# Designing a minibinder against a FeoA domain protein

How do you grip a surface where oil and charge sit side by side? This site, on a ferrous iron transporter FeoA domain-containing protein from Chloroflexota, mixes leucines and a phenylalanine with arginines, histidines and acids. A binder has to cover the greasy parts without leaving charges stranded.

The target sequence: MEKMAPALHQKLGASPDSIVALIVRTDGDPARYLPRLAELGFAVGHQFRLLPGVSVRGRARAALSLLDEAWVLRIEEDHPVAAM

The starting 93-residue minibinder: DKIFEKLLKEALANYGINLIEMKFDPENKSWIFKYEMTIDGKIYKFKATIKYDNLKDYKVISLEDISEENFEWVKEKFLYQLDKVIDVYKELQ

Modelled complex:
Amino acid sequence: MEKMAPALHQKLGASPDSIVALIVRTDGDPARYLPRLAELGFAVGHQFRLLPGVSVRGRARAALSLLDEAWVLRIEEDHPVAAM
Amino acid sequence: DKIFEKLLKEALANYGINLIEMKFDPENKSWIFKYEMTIDGKIYKFKATIKYDNLKDYKVISLEDISEENFEWVKEKFLYQLDKVIDVYKELQ
């Protein structure tokens, strides 16, 4: 399974300085990774219990660097379906 | 519980997911959800059973043949939105 849908990867790459809202699925309790997310400049929102993950807001370029983190299982957009 | 269902329908609709039914199964202490999503012109139907006394105890199935990628995507959206709505609803109480 790829960590990020190709369309999202392309969207983030096209505007690396834009602020994006994302859900990051984690390999365990997301609380462990909050310091790393803050280091990358993310503001943390909701920590999920049903399926471990965390909502974040931050720069698209930082989101692309999350693809290199072993504890990140998947990244997706956290917003209404954007026809923008 | 009508407020909860409305919140969940609205949250899921943002991802193109249509909540068809939400009901309680008191014998098994479970919520049962039926929902669907149209992907490439085909309607995919899902059932989720979630223990309301232990949210980590859930089961999600597709009632149609579906790729693993699409199944996991729809499941993740459903579970994340349900998680958010549970907290929003608790704050309204």

All structures and binding outcomes here are computational predictions, and none has been measured. Each mutant is made from the best design so far and compared with it. Mutated positions always belong to the binder.

## The second helix and its surroundings

What does I86E do to the binder's second helix, where Ile86 only grazes the target's Arg49?

Result: The mutant ranks about the same and is set aside. Glu86 forms a salt bridge with Arg49, but the binder's Asp83 and Asp87 already pair with that arginine, so another acid may add little.

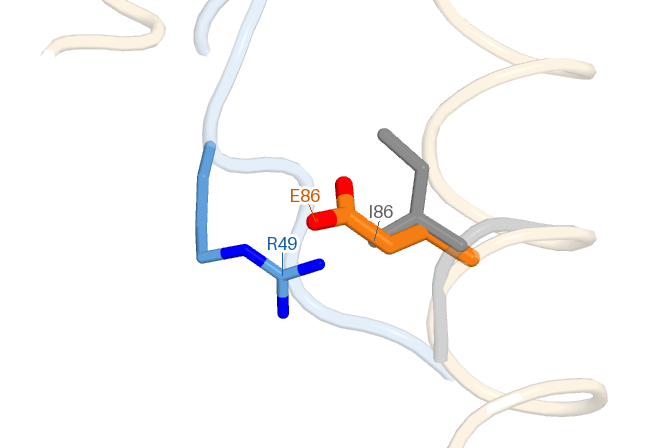
I86E beside the target's Arg49, with the old side chain gray, the new one orange and target residues blue. Here and below, any dashes link polar atoms that lie close in one sampled model; the text counts only contacts that most of the models share.

How about Y80F/D83F/K84M, on the same helix? Tyr80 rests on the target's Ile23, Phe48 and Leu51. Asp83 hydrogen-bonds to the target's His46 and the backbone of Arg49 and Leu50, besides its salt bridge, while Lys84 pairs with the target's Asp78.

Result: This is a far poorer predicted binder, with no reliable docking arrangement. Stripping out so much polar bonding is a plausible cause, though no single mutation can be blamed.

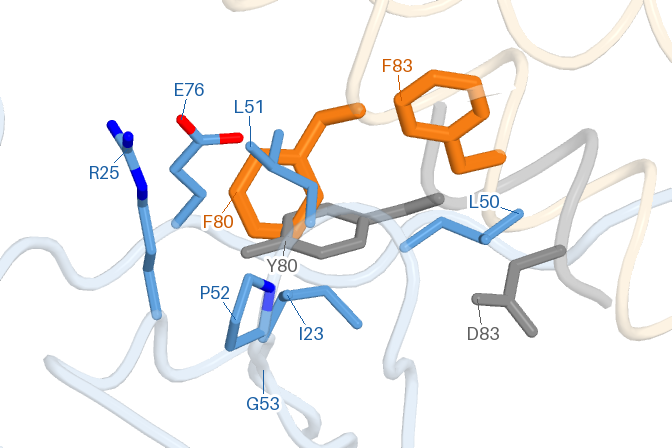
Y80F and D83F near the target's Ile23, Leu50 and Leu51.

Can Y80I alone fill the tyrosine's place on that hydrophobic patch?

Result: The ranking hardly moves, and tyrosine stays. Ile80 keeps the target's Ile23 and Phe48 but loses Leu51, suggesting that an aromatic ring is optional here.

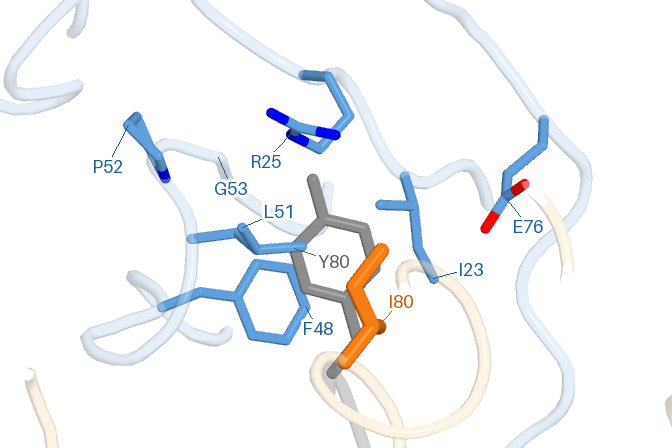
Y80I against the target's Ile23, Phe48 and Leu51.

What happens with N14I in the first helix, where Asn14 brushes the target's His79, Pro80 and Val81?

Result: It scores level with the starting design and is not kept. Ile14 settles against Val81, a contact that may be too peripheral to matter.

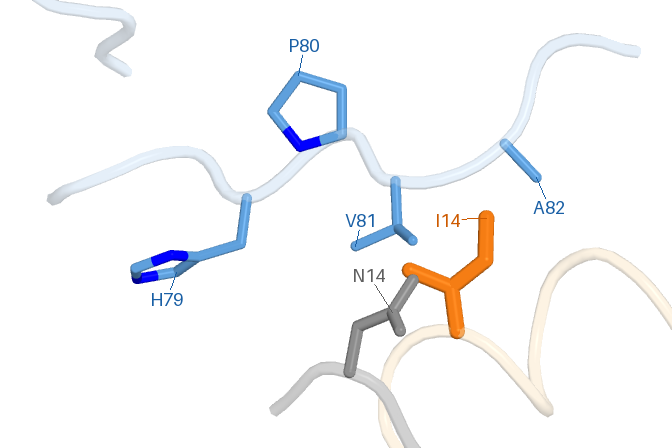
N14I near the target's His79, Pro80 and Val81.

Back on the second helix, what of Q81E/L82M/D83S? Gln81 has no regular partner, Leu82 leans on the target's Leu50, and Asp83 holds the bonds described above.

Result: The mutant ranks far worse, and its placement on the target becomes uncertain. Serine is shorter than aspartate and uncharged, so it probably cannot sustain that network, although the other mutations may contribute.

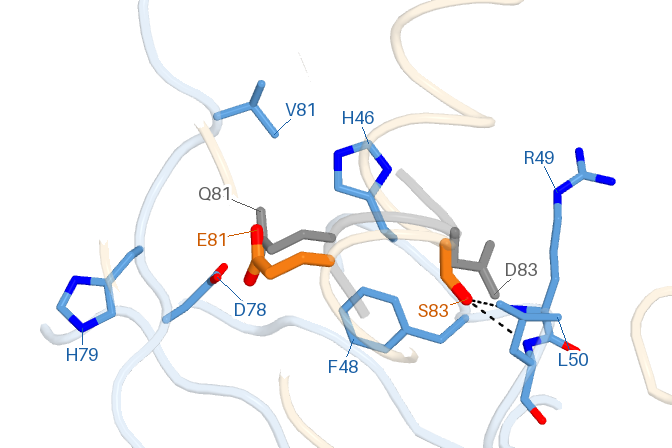
D83S and Q81E near the target's His46, Arg49 and Leu50.

What does E76M change? The binder's Glu76 forms salt bridges with the target's Arg25 and Arg74 and touches Leu51, while lying close to the target's own Glu76.

Result: It is a far better predicted binder and becomes the best design so far. Met76 packs against all four of those residues, and the binder's Glu72 now pairs with Arg25. Methionine likely helps by removing an acid-to-acid repulsion and covering the greasy stems of the charged side chains.

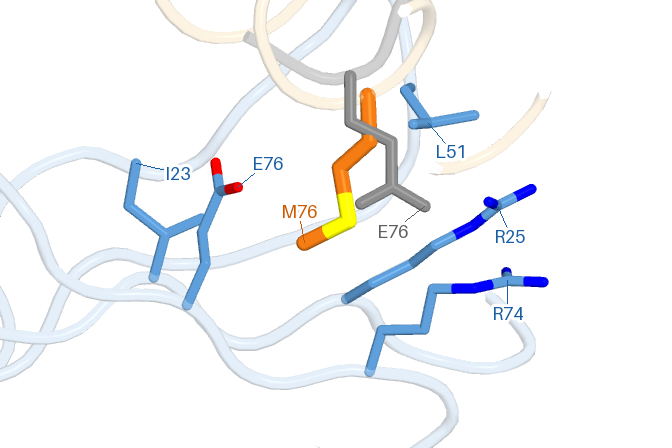
E76M among the target's Arg25, Leu51, Arg74 and Glu76.

## Around the two ends of the target chain

Can glutamine stand in for tyrosine in Y15Q? Tyr15, in the first helix, lies against the target's His79 and hydrogen-bonds to the backbone of Glu77 and His79.

Result: The mutant scores far below the E76M design. Gln15 only skims His79 and Pro80, and the binder shifts. The ring's reach and flat surface seem to hold this edge in place.

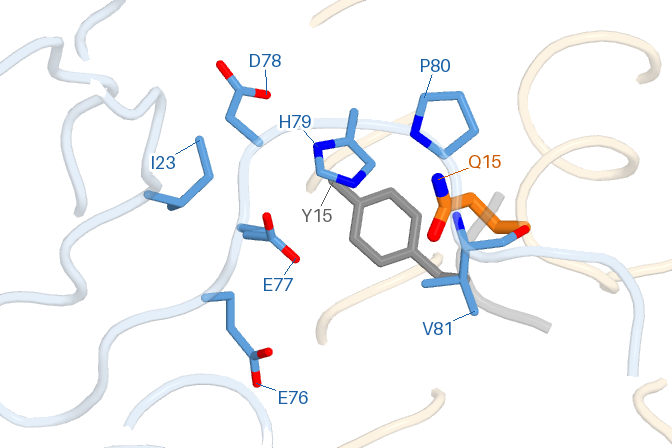
Y15Q beside the target's Glu77, His79 and Pro80.

What follows from E68P, early in the second helix, where Glu68 has only a glancing contact with the target's Met1?

Result: It ranks far worse. Pro68 makes no lasting contact, and the binder moves, pulling its Leu55 off the target's Leu50. Proline's rigid backbone may alter how the helix begins.

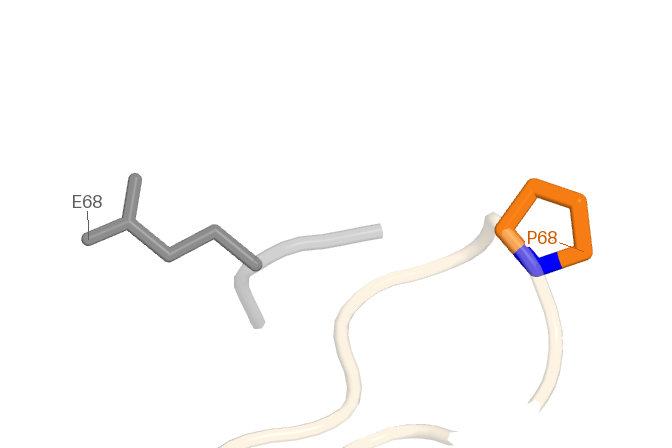
E68P, with the old binder overlaid on the new pose and no target residue near enough to draw.

How does I17M/W73R/Y80F fare? Ile17 is a loop residue without a steady partner, while Trp73, on the second helix, covers the target's Lys3, Met4, Arg74 and Ile75. Tyr80 now also reaches the target's Arg25 and Gly53 and hydrogen-bonds to the Pro52 backbone.

Result: This combination is a much poorer predicted binder. Met17 finds no partner, Phe80 cannot make the hydrogen bond, and Arg73 pairs with the target's Glu76 but sits near the like-charged Arg74. The binder shifts, and the cause could lie in several places.

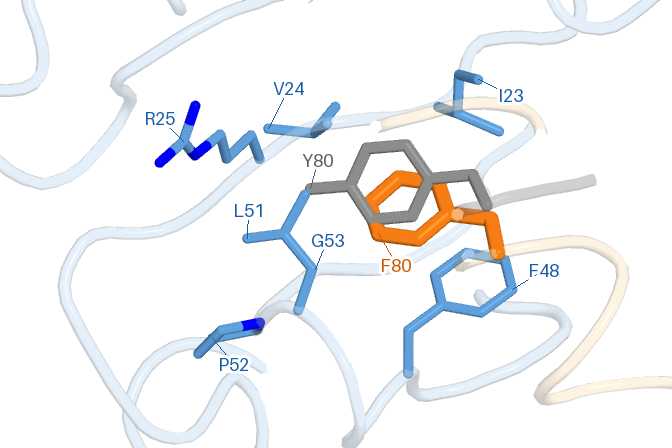
Y80F near the target's Ile23, Phe48, Leu51 and Pro52.

What does W73R do by itself, replacing that same tryptophan?

Result: It too scores far below the best design so far. Arg73 hardly reaches the target's Glu76, and the binder's Tyr15 loses its bonds to the target backbone as the pose changes. Arginine alone is thus enough for a large drop in this design, perhaps because the tryptophan's broad packing is lost.

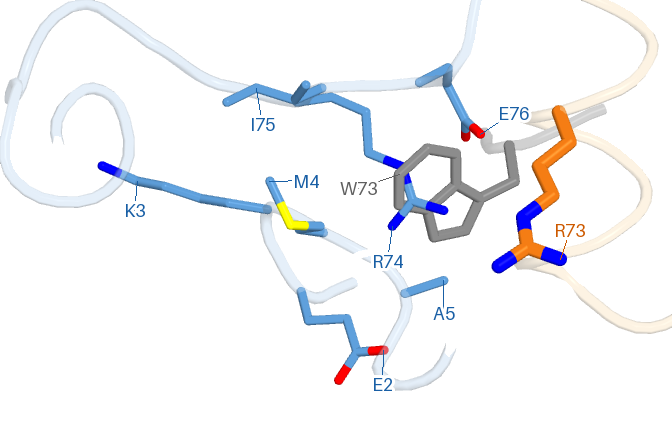
W73R near the target's Lys3, Met4, Arg74 and Glu76.

## The rim and the hydrophobic center

Where does L55G/E69K/V85I lead? Leu55, in a loop, touches the target's Leu50, while Glu69 and Val85, on the second helix, touch the target's Met1 and Val81 respectively.

Result: The mutant ranks much worse. None of the new residues keeps a steady contact, and the binder is displaced. Lost packing and the charge reversal could both play a part.

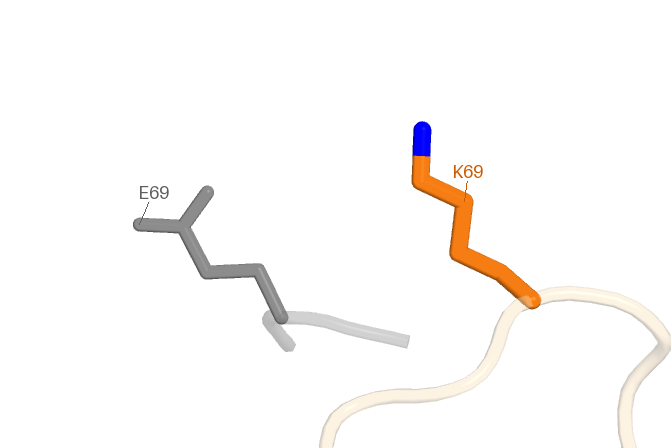
E69K, with the old binder superimposed on the new pose and no target residue within drawing range.

What does K77L do on the second helix, where Lys77 forms a salt bridge with the target's Glu76?

Result: It ranks better and is carried forward alongside E76M. Leu77 packs against that glutamate, which now accepts a hydrogen bond from the binder's Trp73. As at position 76, nonpolar packing appears to be worth more than the salt bridge it replaces.

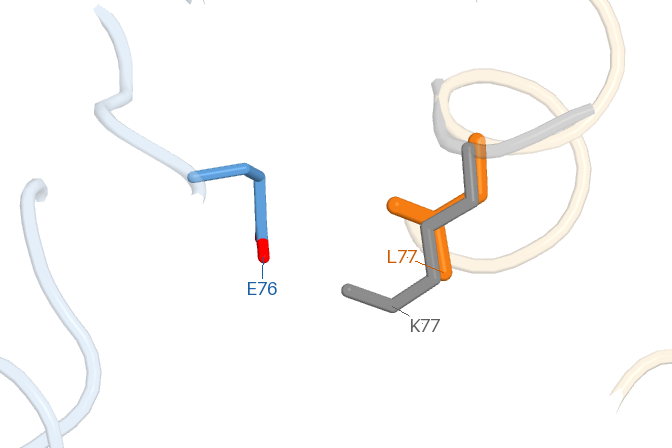
K77L beside the target's Glu76.

How does Y35F/E68P/D87N compare? Tyr35, in a strand, and Glu68 have no steady partners here. Asp87, late in the second helix, hydrogen-bonds to the target's His46 and pairs with Arg49.

Result: The mutant is a far poorer predicted binder. Asn87 keeps His46 but loses the salt bridge, and the binder's Leu55 and Tyr58 lose interactions with the target's Leu50. Since E68P was costly alone, the drop cannot be pinned on Asn87.

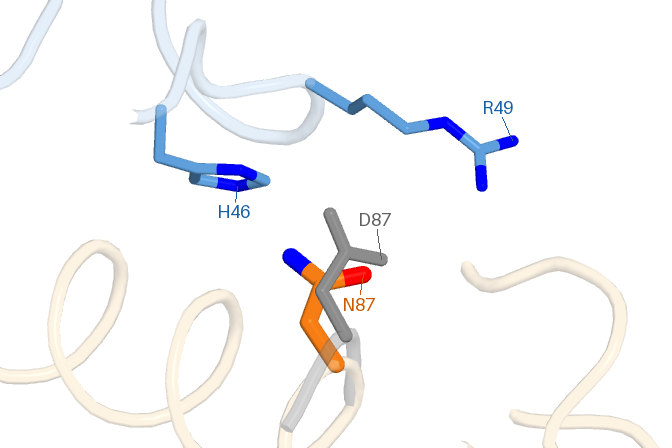
D87N next to the target's His46 and Arg49.

Does D65G matter, in a loop where Asp65 makes no regular contact with the target?

Result: It scores below the E76M/K77L design. Gly65 has no partner either, so local contacts do not explain this. A looser loop might account for the binder's Leu55 and Tyr58 again losing interactions with the target's Leu50.

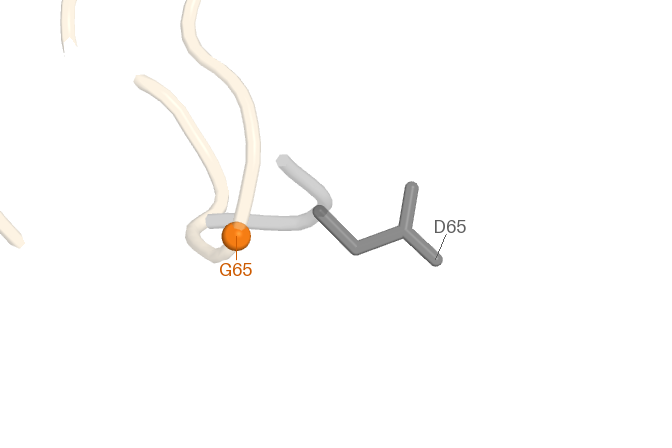
D65G, with no target residue close enough to show.

What about Y80V/L82E/D87Q? Tyr80 spans the target's hydrophobic patch, Leu82 rests on the target's Leu50, and Asp87 engages the target's His46 and Arg49.

Result: It ranks far worse, with no trustworthy model of the complex. Shrinking the tyrosine, placing an acid against leucine and removing a salt bridge could each contribute.

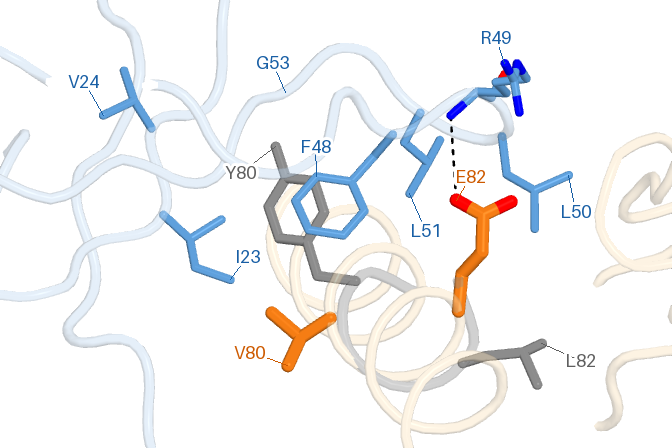
Y80V and L82E near the target's Ile23, Phe48 and Leu50.

What comes of E10N/I50V/W73R? Glu10, in the first helix, grazes the target's Ala82, and Ile50, in a strand, has no steady partner. Trp73 now hydrogen-bonds to the target's Glu76.

Result: This mutant is a better predicted binder and is kept. Asn10 has no regular contact, and Val50 just brushes the target's Leu50. Arg73 packs on the target's Glu76 and Arg74, despite sharing the latter's charge, and the binder's Glu69 now pairs with Arg74. Arg73 may be easier to accommodate with neighboring Lys77 gone, but none of the three mutations can take sole credit.

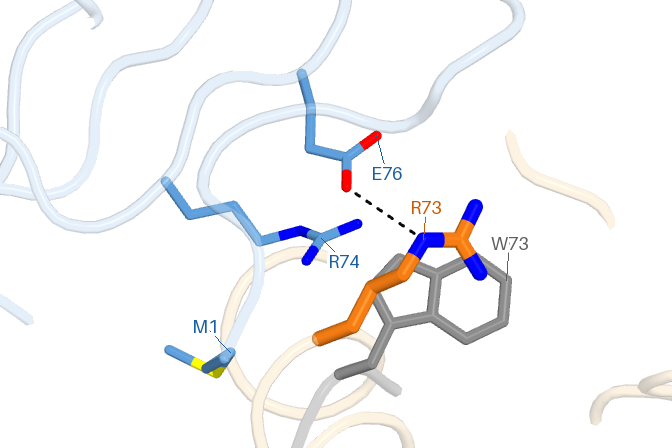
W73R near the target's Met1, Arg74 and Glu76.

## What this target wants

The best design overall carries E10N/I50V/W73R/E76M/K77L. It ranks far better than the start, and its interface is modelled with confidence.

Its sequence: DKIFEKLLKNALANYGINLIEMKFDPENKSWIFKYEMTIDGKIYKFKATVKYDNLKDYKVISLEDISEENFERVKMLFLYQLDKVIDVYKELQ

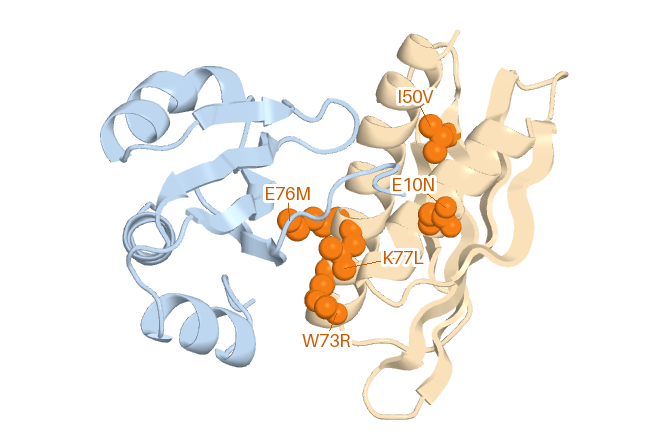
The final complex, with the target pale blue, the binder pale orange and side chains that differ from the start as orange spheres.

The predictions favor a second helix with a hydrophobic middle and polar anchors. Met76 and Leu77 give the clearest lesson: nonpolar side chains suit the area around the target's Arg25, Leu51, Arg74 and Glu76. Position 80 needs to cover the target's Ile23 and Phe48, which tyrosine or isoleucine can do, while the binder's Leu55, Leu79 and Leu82 surround the target's Leu50.

Among polar contacts, the models favor keeping Tyr15 on the target's His79. Asp83, Lys84 and Asp87 look worth preserving opposite the target's His46, Arg49 and Asp78, though each was changed only in combination.

Avoid an acid at binder position 76, glutamine at 15, proline at 68 and glycine at 65. Arginine at 73 depends on its surroundings, so judge it together with the rest of the design.